# Changing a nanobody against an ABM domain-containing protein

The target, an ABM domain-containing protein: MMRRCCGEMDSSSRASDDSIHSQQRFNKIHQRILPRQQFNSYLGNLFIMVYTIVVHLYAKDDQECIDKLSAKLIEASRVYSKDQETISWFVMQDIKDPRAFTIVERYEQESSQKYHLENPYWKTFDPYVIPLLEKPMDLRRLEELDTSKDVVVPE

The starting nanobody, numbered sequentially along its chain: QVQLVESGGGLVQAGDSLRLACAASGIDFDIYSIGWFRQAPGKEREYIARISGDGDITYYADSVKGRYTISRDNAKNTAYLQMNSLKPEDTANYYCAALNYPGGITAAEHYDYWGQGTQVTVSS

Here is the predicted structure of the unmutated complex.
């Protein structure tokens, strides 16, 4: 018997909300590009932060949807991990709630999305995945903080 | 400075067509998905349509499927919404929005940049 995991695809609408992602870019200092302070100070205008996207997905309460989502995410990770300027493309399932999945995508910079769009795989990913979900994907865009340097934590 | 500017709104009669444009500046347009949203008085903002950065993949809300067509011209940094067979319930302020992510996102809170809107009024 054929199981129908993906019924009809329904988009959910949400009230518009201003994101508080106020990014303080290091590019405030762009008068001149040449002055090299000291190279061991990557806090200058030469530093490019890794761009990270975290996506949360929640499968419909149907074992077939959960299994399909898991398999598709594993395939996607193998494909996308090889894209140019992609550092990693990790996929994870919650250890207590098997319906909950998380993707962590790490790119060399924000413009790296161009290579993601050039990979034709994404055109099969969305149509397959979206019908499996109970609610829209939740997207967060982040710049990774530099943990390689000493820091003084304010009192 | 990123800007999105909608144009092409106006007053039309039921059954008419309109074409909206969304002109973008200050971004690398071809890596941004463009979405169209609308908001009628007293209602929440509604997702309508979305087009991928390369223009190859489009999505439509059920309320407009078959009547609206989204497109883009990356050489002109402009996206378009062709609206046919307009109905009085299509009356709303129409907004374009941009998001640097290739797929699947229809929730307004995830979009980075927004236009100020263009009014479409459809009389019966």
């Amino acid at each position: 018997m054929m199981r129908r995991c993906c019924g009809e695809m329904d988009s959910s609408s949400r009230a518009s909300d201003d994101s508080i992602h106020s990014q303080q870019r290091f590019n405030k200092i762009h008068q001149r590009i040449l002055p090299r302070q000291q190279f061991n100070s990557y806090l200058g205008n030469l530093f490019i932060m890794v761009y990270t996207i975290v996506v949360h997905l929640y499968a419909k309460d149907d074992q077939e949807c959960i299994d399909k989502l898991s398999a598709k995410l594993i395939e996607a990770s193998r494909v996308y991990s090889k894209d140019q300027e992609t550092i990693s493309w990790f996929v994870m399932q919650d250890i207590k709630d098997p319906r909950a999945f998380t993707i962590v995508e790490r790119y060399e910079q924000e413009s790296s999305q161009k290579y993601h769009l050039e990979n034709p795989y994404w055109k099969t990913f969305d149509p397959y995945v979206i019908p499996l979900l109970e609610k829209p994907m939740d997207l967060r865009r982040l710049e990774e903080l530099d943990t390689s340097k000493d820091v003084v934590v304010p009192e | 400075q990123v800007q999105l500017v909608e144009s092409g709104g106006g007053l039309v009669q039921a059954g008419d067509s309109l074409r909206l444009a969304c002109a973008a500046s200050g971004i690398d347009f071809d890596i941004y998905s463009i979405g169209w949203f609308r908001q009628a008085p007293g209602k929440e903002r509604e997702y309508i349509a979305r087009i991928s950065g390369d223009g190859d993949i489009t999505y439509y809300a059920d309320s407009v499927k078959g009547r609206y067509t989204i497109s883009r011209d990356n050489a002109k940094n402009t996206a378009y919404l062709q609206m046919n067979s307009l109905k009085p319930e299509d009356t709303a302020n129409y907004y374009c929005a941009a998001l640097n992510y290739p797929g699947g996102i229809t929730a307004a809170e995830h979009y980075d940049y927004w236009g100020q809107g263009t009014q479409v009024t459809v009389s019966s």

All structures and binding effects here, however plausible, are computed predictions rather than measurements.

## Asn100Lys

The binder's Asn100, in CDR3, only grazes target Tyr51, Glu110 and Gln113. Taken on its own, Asn100Lys is predicted to favor binding, and it becomes the running best. In a shifted pose, the lysine lies against target Gln113 and Leu117, with a backbone hydrogen bond to Gln113, while binder Arg50 gains a salt bridge to target Asp126. The longer side chain probably supplies useful packing surface.

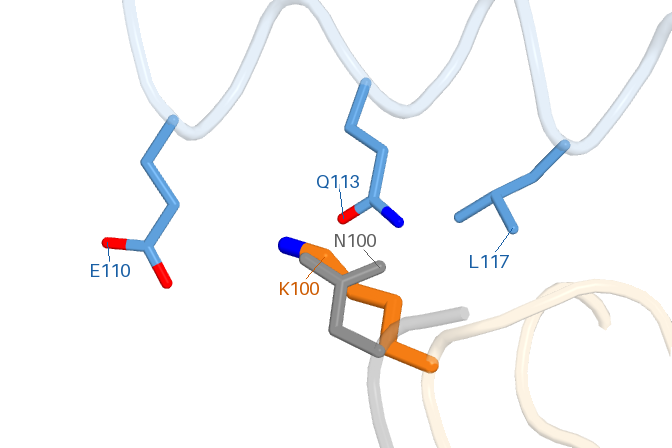
Asn100Lys beside target Glu110, Gln113 and Leu117, with the old side chain gray, the new one orange and target residues blue. Here and below, any dashes link polar atoms that lie close in one sampled model; the text goes by what most predictions agree on, which may be fewer bonds.

## Gly104Ala, Ala107Glu and Glu109Lys

In CDR3, Gly104 makes a backbone hydrogen bond to target Asp126, while Ala107 and Glu109 have no steady partners. The predicted effect on binding, judged against the running best, is an improvement, and all three changes are kept. The pose shifts, but Ala104 retains the bond. Glu107 meets target Pro136 and sits near target Asp138, with which Lys109 forms a salt bridge. That bridge may outweigh repulsion between the acids, though no change is tested alone.

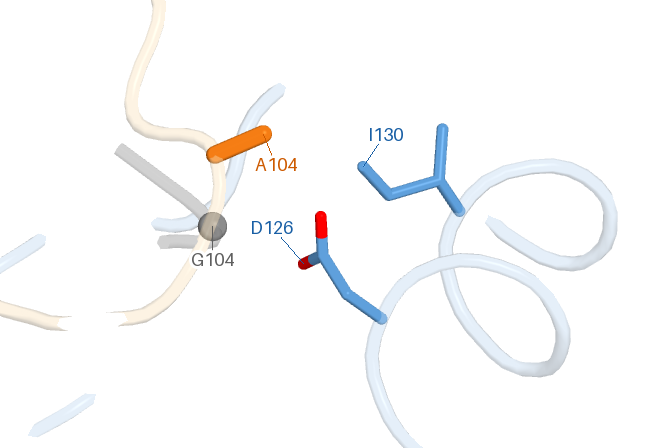
Gly104Ala near target Asp126 and Ile130, with the old binder laid onto the new pose.

## Gly55Ser, Thr58Ile and Glu107Tyr

Gly55 and Thr58, in CDR2, make no lasting contact, while binder Glu107 touches target Pro136. The computed effect: strongly unfavorable for binding. No reliable pose emerges, so contacts cannot explain the loss.

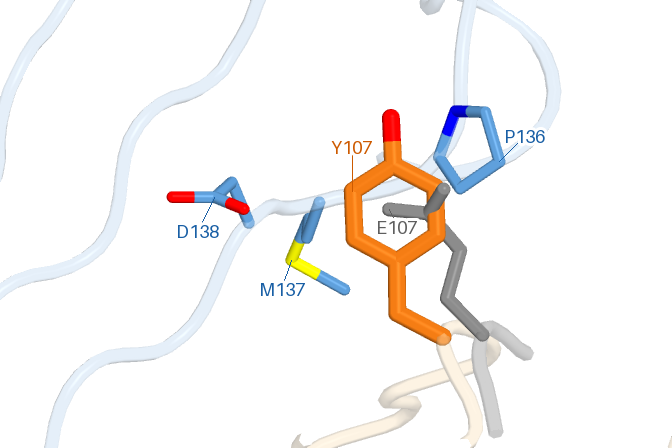
Glu107Tyr laid onto the earlier pose, near target Pro136, Met137 and Asp138.

## Gly103Phe

CDR3's Gly103 just brushes target Asp126. By itself, Gly103Phe is predicted to favor binding and is carried forward. The ring nestles among target Tyr80, Trp89, Trp122, Phe125, Asp126 and Met137, apparently filling a largely aromatic pocket that glycine leaves empty.

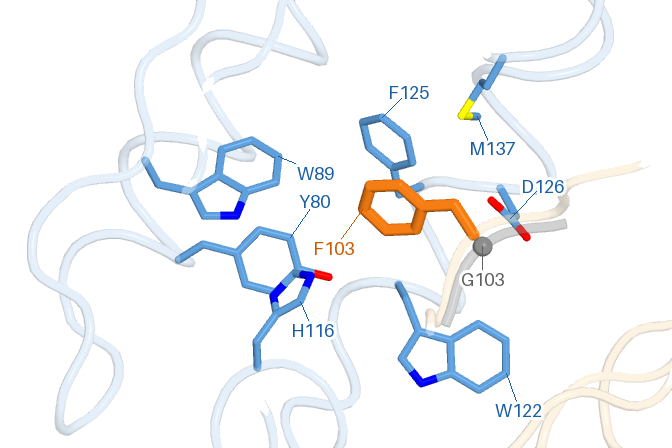
Gly103Phe among target Tyr80, Trp89, Trp122, Phe125 and Met137.

## His110Tyr

His110, in CDR3, rests against a target strand, hydrogen-bonding to Asp138 and making backbone hydrogen bonds with Leu139 and Arg141. Against the running best, the predicted effect of His110Tyr is a large reduction in binding. Tyrosine keeps these contacts, but binder Phe103 loses target Tyr80 and Trp89. The larger ring may therefore disturb how the loop seats in the pocket.

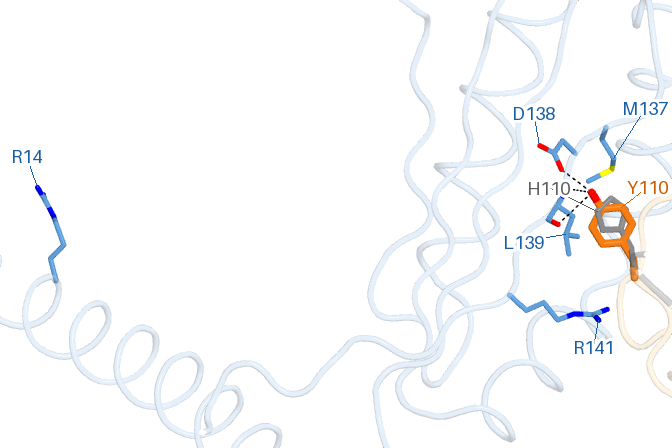
His110Tyr beside target Asp138, Leu139 and Arg141.

## Phe103His

Binder Phe103 occupies the target's aromatic pocket. The predicted effect of histidine here: unfavorable for binding. It hydrogen-bonds to target Tyr80 and Asp126 but no longer reaches Trp89 or Met137, suggesting that nonpolar filling matters more than added polar bonds.

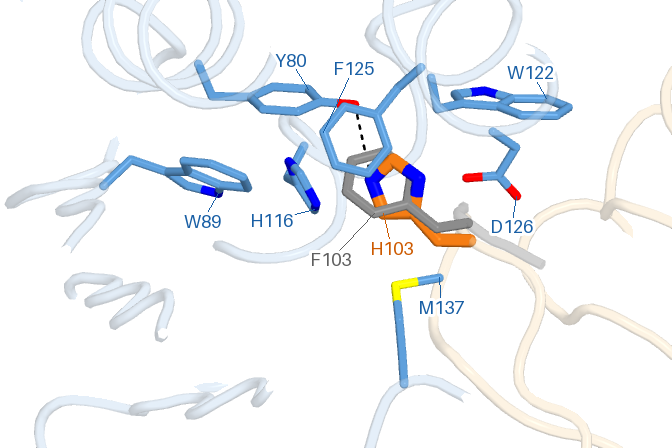
Phe103His among target Tyr80, Trp89, Asp126 and Met137.

## Ile57Val, Leu99Ile and His110Asn

CDR2's Ile57 touches target Trp122, Lys123 and Pro127. In CDR3, Leu99 leans on target Leu139, and His110 bonds to that same strand. Taken together, the changes are predicted to disfavor binding. Val57 keeps only target Trp122, Ile99 grazes target Arg141, and Asn110 touches target Leu139 without histidine's hydrogen bonds. Losing those bonds is a plausible cause, though this mutant cannot isolate it.

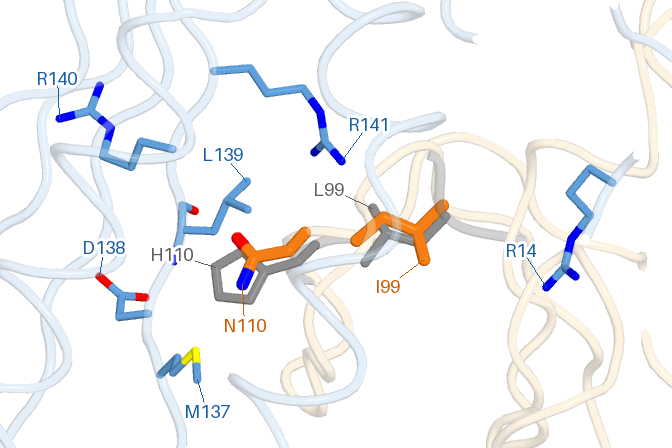
His110Asn and Leu99Ile near target Asp138, Leu139 and Arg141.

## Leu99Ile

Binder Leu99, which contacts target Leu139, now changes alone. The modelled effect on binding is roughly neutral, and the running best stands. The pose shifts and isoleucine only skims target Leu139 and Arg141, so close packing here seems dispensable.

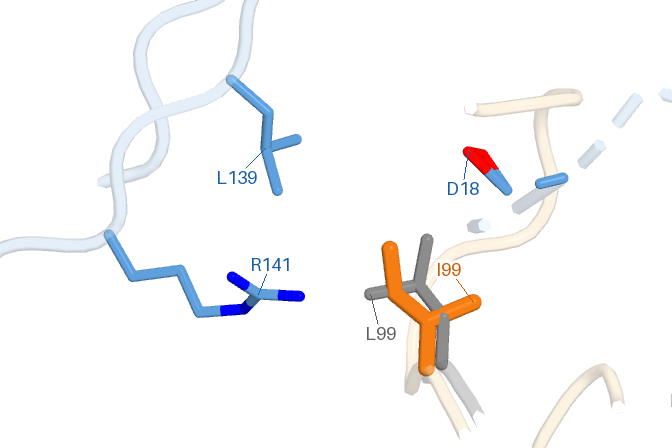
Leu99Ile near target Asp18, Leu139 and Arg141.

## Pro102His

CDR3's Pro102 sits against target His116, Leu117 and Trp122. The computed effect of Pro102His: unfavorable for binding. In a shifted pose, histidine instead meets target Ile53 and Leu139 and hydrogen-bonds to Gln113, while binder Lys100 loses its hold on target Gln113 and Leu117. Proline's rigid ring probably helps shape the loop.

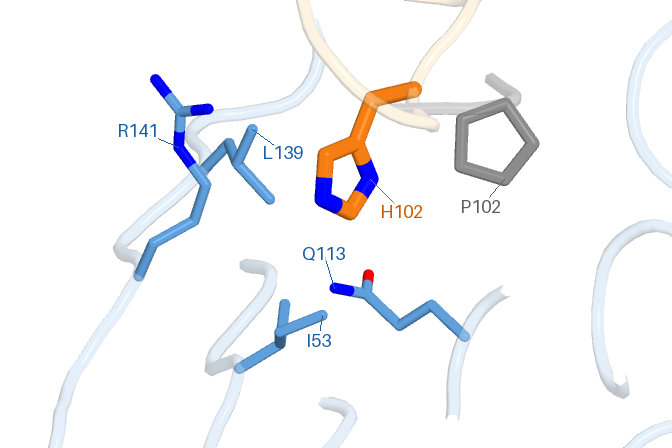
Pro102His near target Ile53, Gln113 and Leu139, with the old binder laid onto the new pose.

## Glu107Tyr

Binder Glu107 touches target Pro136, close to the like-charged Asp138. Taken on its own, Glu107Tyr is predicted to disfavor binding. Tyrosine reaches target Pro136 and Met137, but the pose shifts and binder Ile105 loses that methionine. The rearrangement may cost more than removing the repulsion gains.

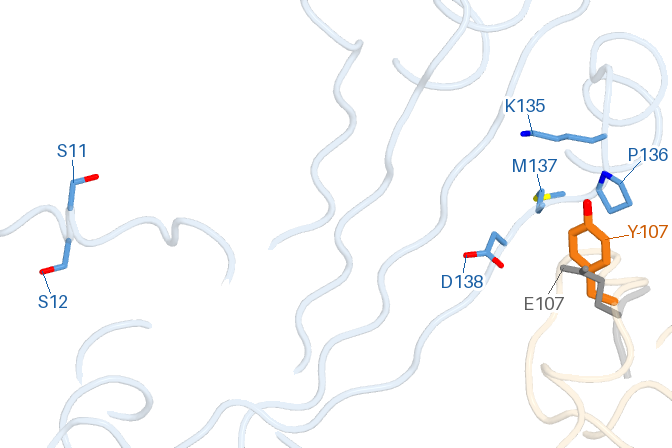
Glu107Tyr beside target Pro136, Met137 and Asp138.

## Ile31Leu, Ile57Val and Leu99Ile

CDR1's Ile31 touches target Leu117. Binder Ile57 lies on target Trp122, Lys123 and Pro127, and binder Leu99 on target Leu139. Judged against the running best, the predicted effect is an improvement in binding, and all three changes stay. Leu31 keeps the same partner while Val57 and Ile99 lose contact, so the contacts do not explain the gain. The earlier trio also contains Ile57Val and Leu99Ile, which casts further suspicion on His110Asn.

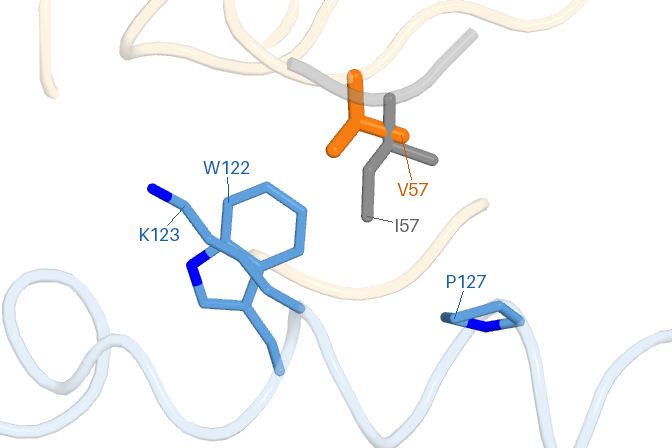
Ile57Val beside target Trp122, Lys123 and Pro127.

## Glu107Lys

Binder Glu107 still rests on target Pro136, near Asp138. The predicted effect of reversing its charge: unfavorable for binding. Lysine keeps the proline contact and adds a salt bridge to target Asp138, so the contacts offer no clear explanation. Binder Lys109 already pairs with that acid, perhaps leaving little for a second lysine to gain.

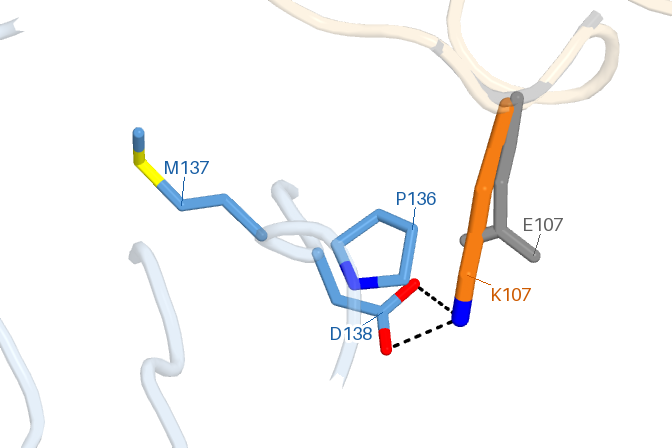
Glu107Lys beside target Pro136, Met137 and Asp138.

## Ser52Phe

Ser52, in CDR2, touches target Trp122. On its own, Ser52Phe is predicted to favor binding and joins the running best. The ring spans target Leu117 and Trp122, probably burying more of this nonpolar patch. Binder Leu31 also reaches target Lys114, and binder Arg50 regains the salt bridge to target Asp126 that the last accepted mutant lacks.

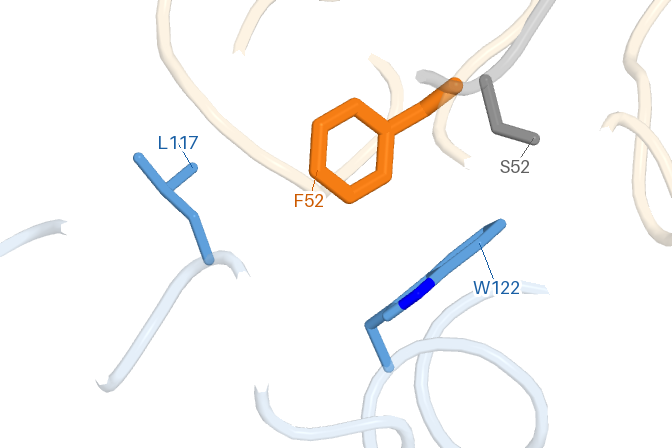
Ser52Phe beside target Leu117 and Trp122.

## Tyr101Phe

CDR3's Tyr101 lies against target Ile53, Glu105 and Leu139, hydrogen-bonding to the glutamate. Relative to the running best, the computed effect of Tyr101Phe is a reduction in binding. Phenylalanine contacts target Ile53, Val55 and Leu139 but cannot bond to Glu105, which suggests that the hydroxyl matters.

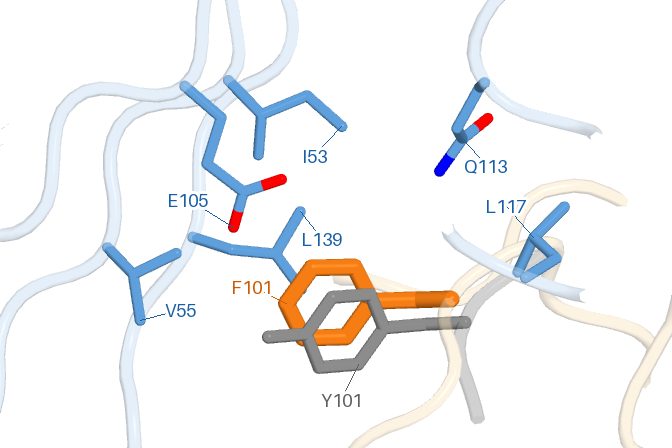
Tyr101Phe near target Ile53, Val55, Glu105 and Leu139, with the old binder laid onto the new pose.

## Asp112Glu

Asp112, in CDR3, forms a salt bridge with target Arg141. The predicted effect of lengthening it: strongly unfavorable for binding. Glutamate keeps the bridge but approaches target Glu110, the pose shifts, and CDR2 loses contacts with target Leu117, Trp122 and Asp126. The extra methylene may both introduce repulsion and displace the binder.

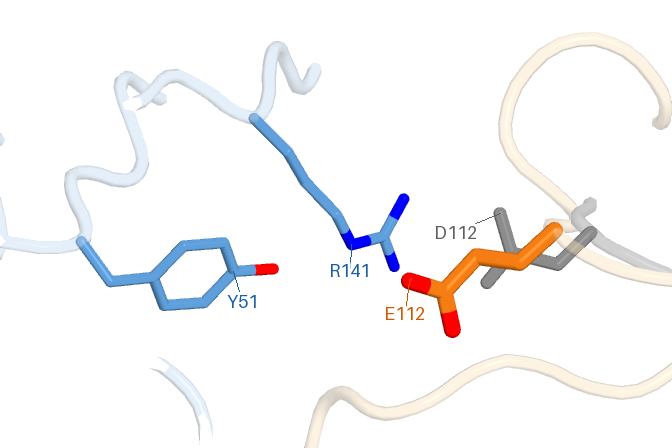
Asp112Glu near target Tyr51 and Arg141.

## Leu31Ile, Phe52His and Asp56Arg

Binder Leu31 touches target Lys114 and Leu117, binder Phe52 covers target Leu117 and Trp122, and CDR2's Asp56 pairs with target Lys123. Together, the changes are predicted to disfavor binding strongly. Ile31 loses target Lys114, His52 hydrogen-bonds to target Trp122 but loses Leu117, and Arg56 puts positive charge beside target Lys123. Repulsion and reduced packing could both contribute.

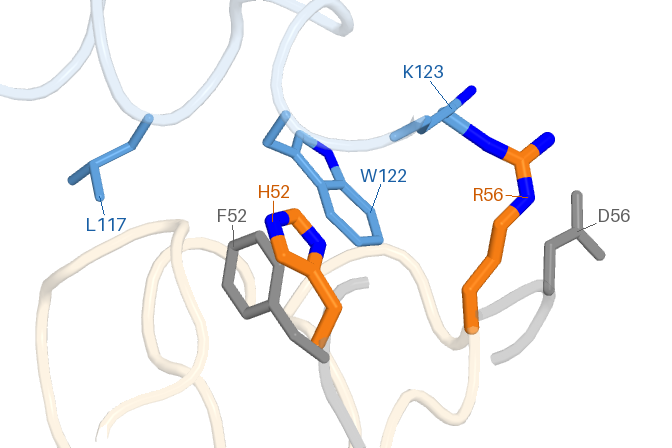
Asp56Arg and Phe52His near target Leu117, Trp122 and Lys123.

## The overall best and what the target favors

The best design combines Ile31Leu, Ser52Phe, Ile57Val, Leu99Ile, Asn100Lys, Gly103Phe, Gly104Ala, Ala107Glu and Glu109Lys. It is predicted to bind far better than the start, with a confidently modelled interface.

Its sequence: QVQLVESGGGLVQAGDSLRLACAASGIDFDLYSIGWFRQAPGKEREYIARIFGDGDVTYYADSVKGRYTISRDNAKNTAYLQMNSLKPEDTANYYCAAIKYPFAITEAKHYDYWGQGTQVTVSS

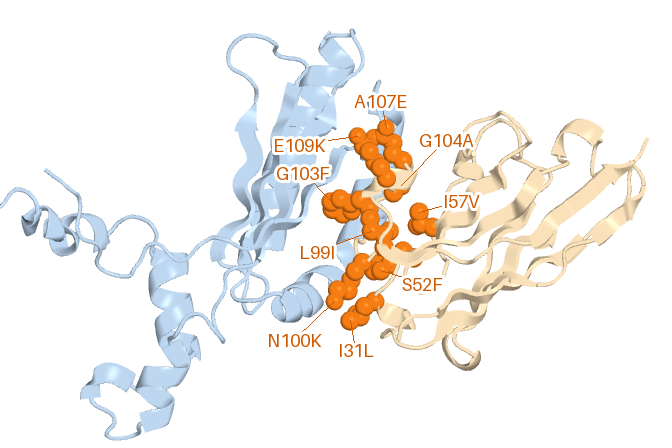
The final complex, with the target pale blue, the binder pale orange and side chains differing from the start as orange spheres.

The predictions favor nonpolar rings at binder positions 103, in the target's aromatic pocket, and 52, over target Leu117 and Trp122. They also favor a CDR3 with a long Lys100, a rigid Pro102 and precise polar partners: Tyr101 for target Glu105, His110 for the target strand around Leu139, and a short Asp112 for target Arg141. Binder Asp54 and Asp56 complement target Lys123, and binder Arg50 and Lys109 pair with target Asp126 and Asp138, though their individual worth is untested.

The predictions argue against histidine at binder positions 102 or 103, tyrosine at 110, tyrosine or lysine at 107, and probably positive charge at 56. Even conservative changes at 101 and 112 fare worse, and an added hydrogen bond or salt bridge does not ensure better predicted binding.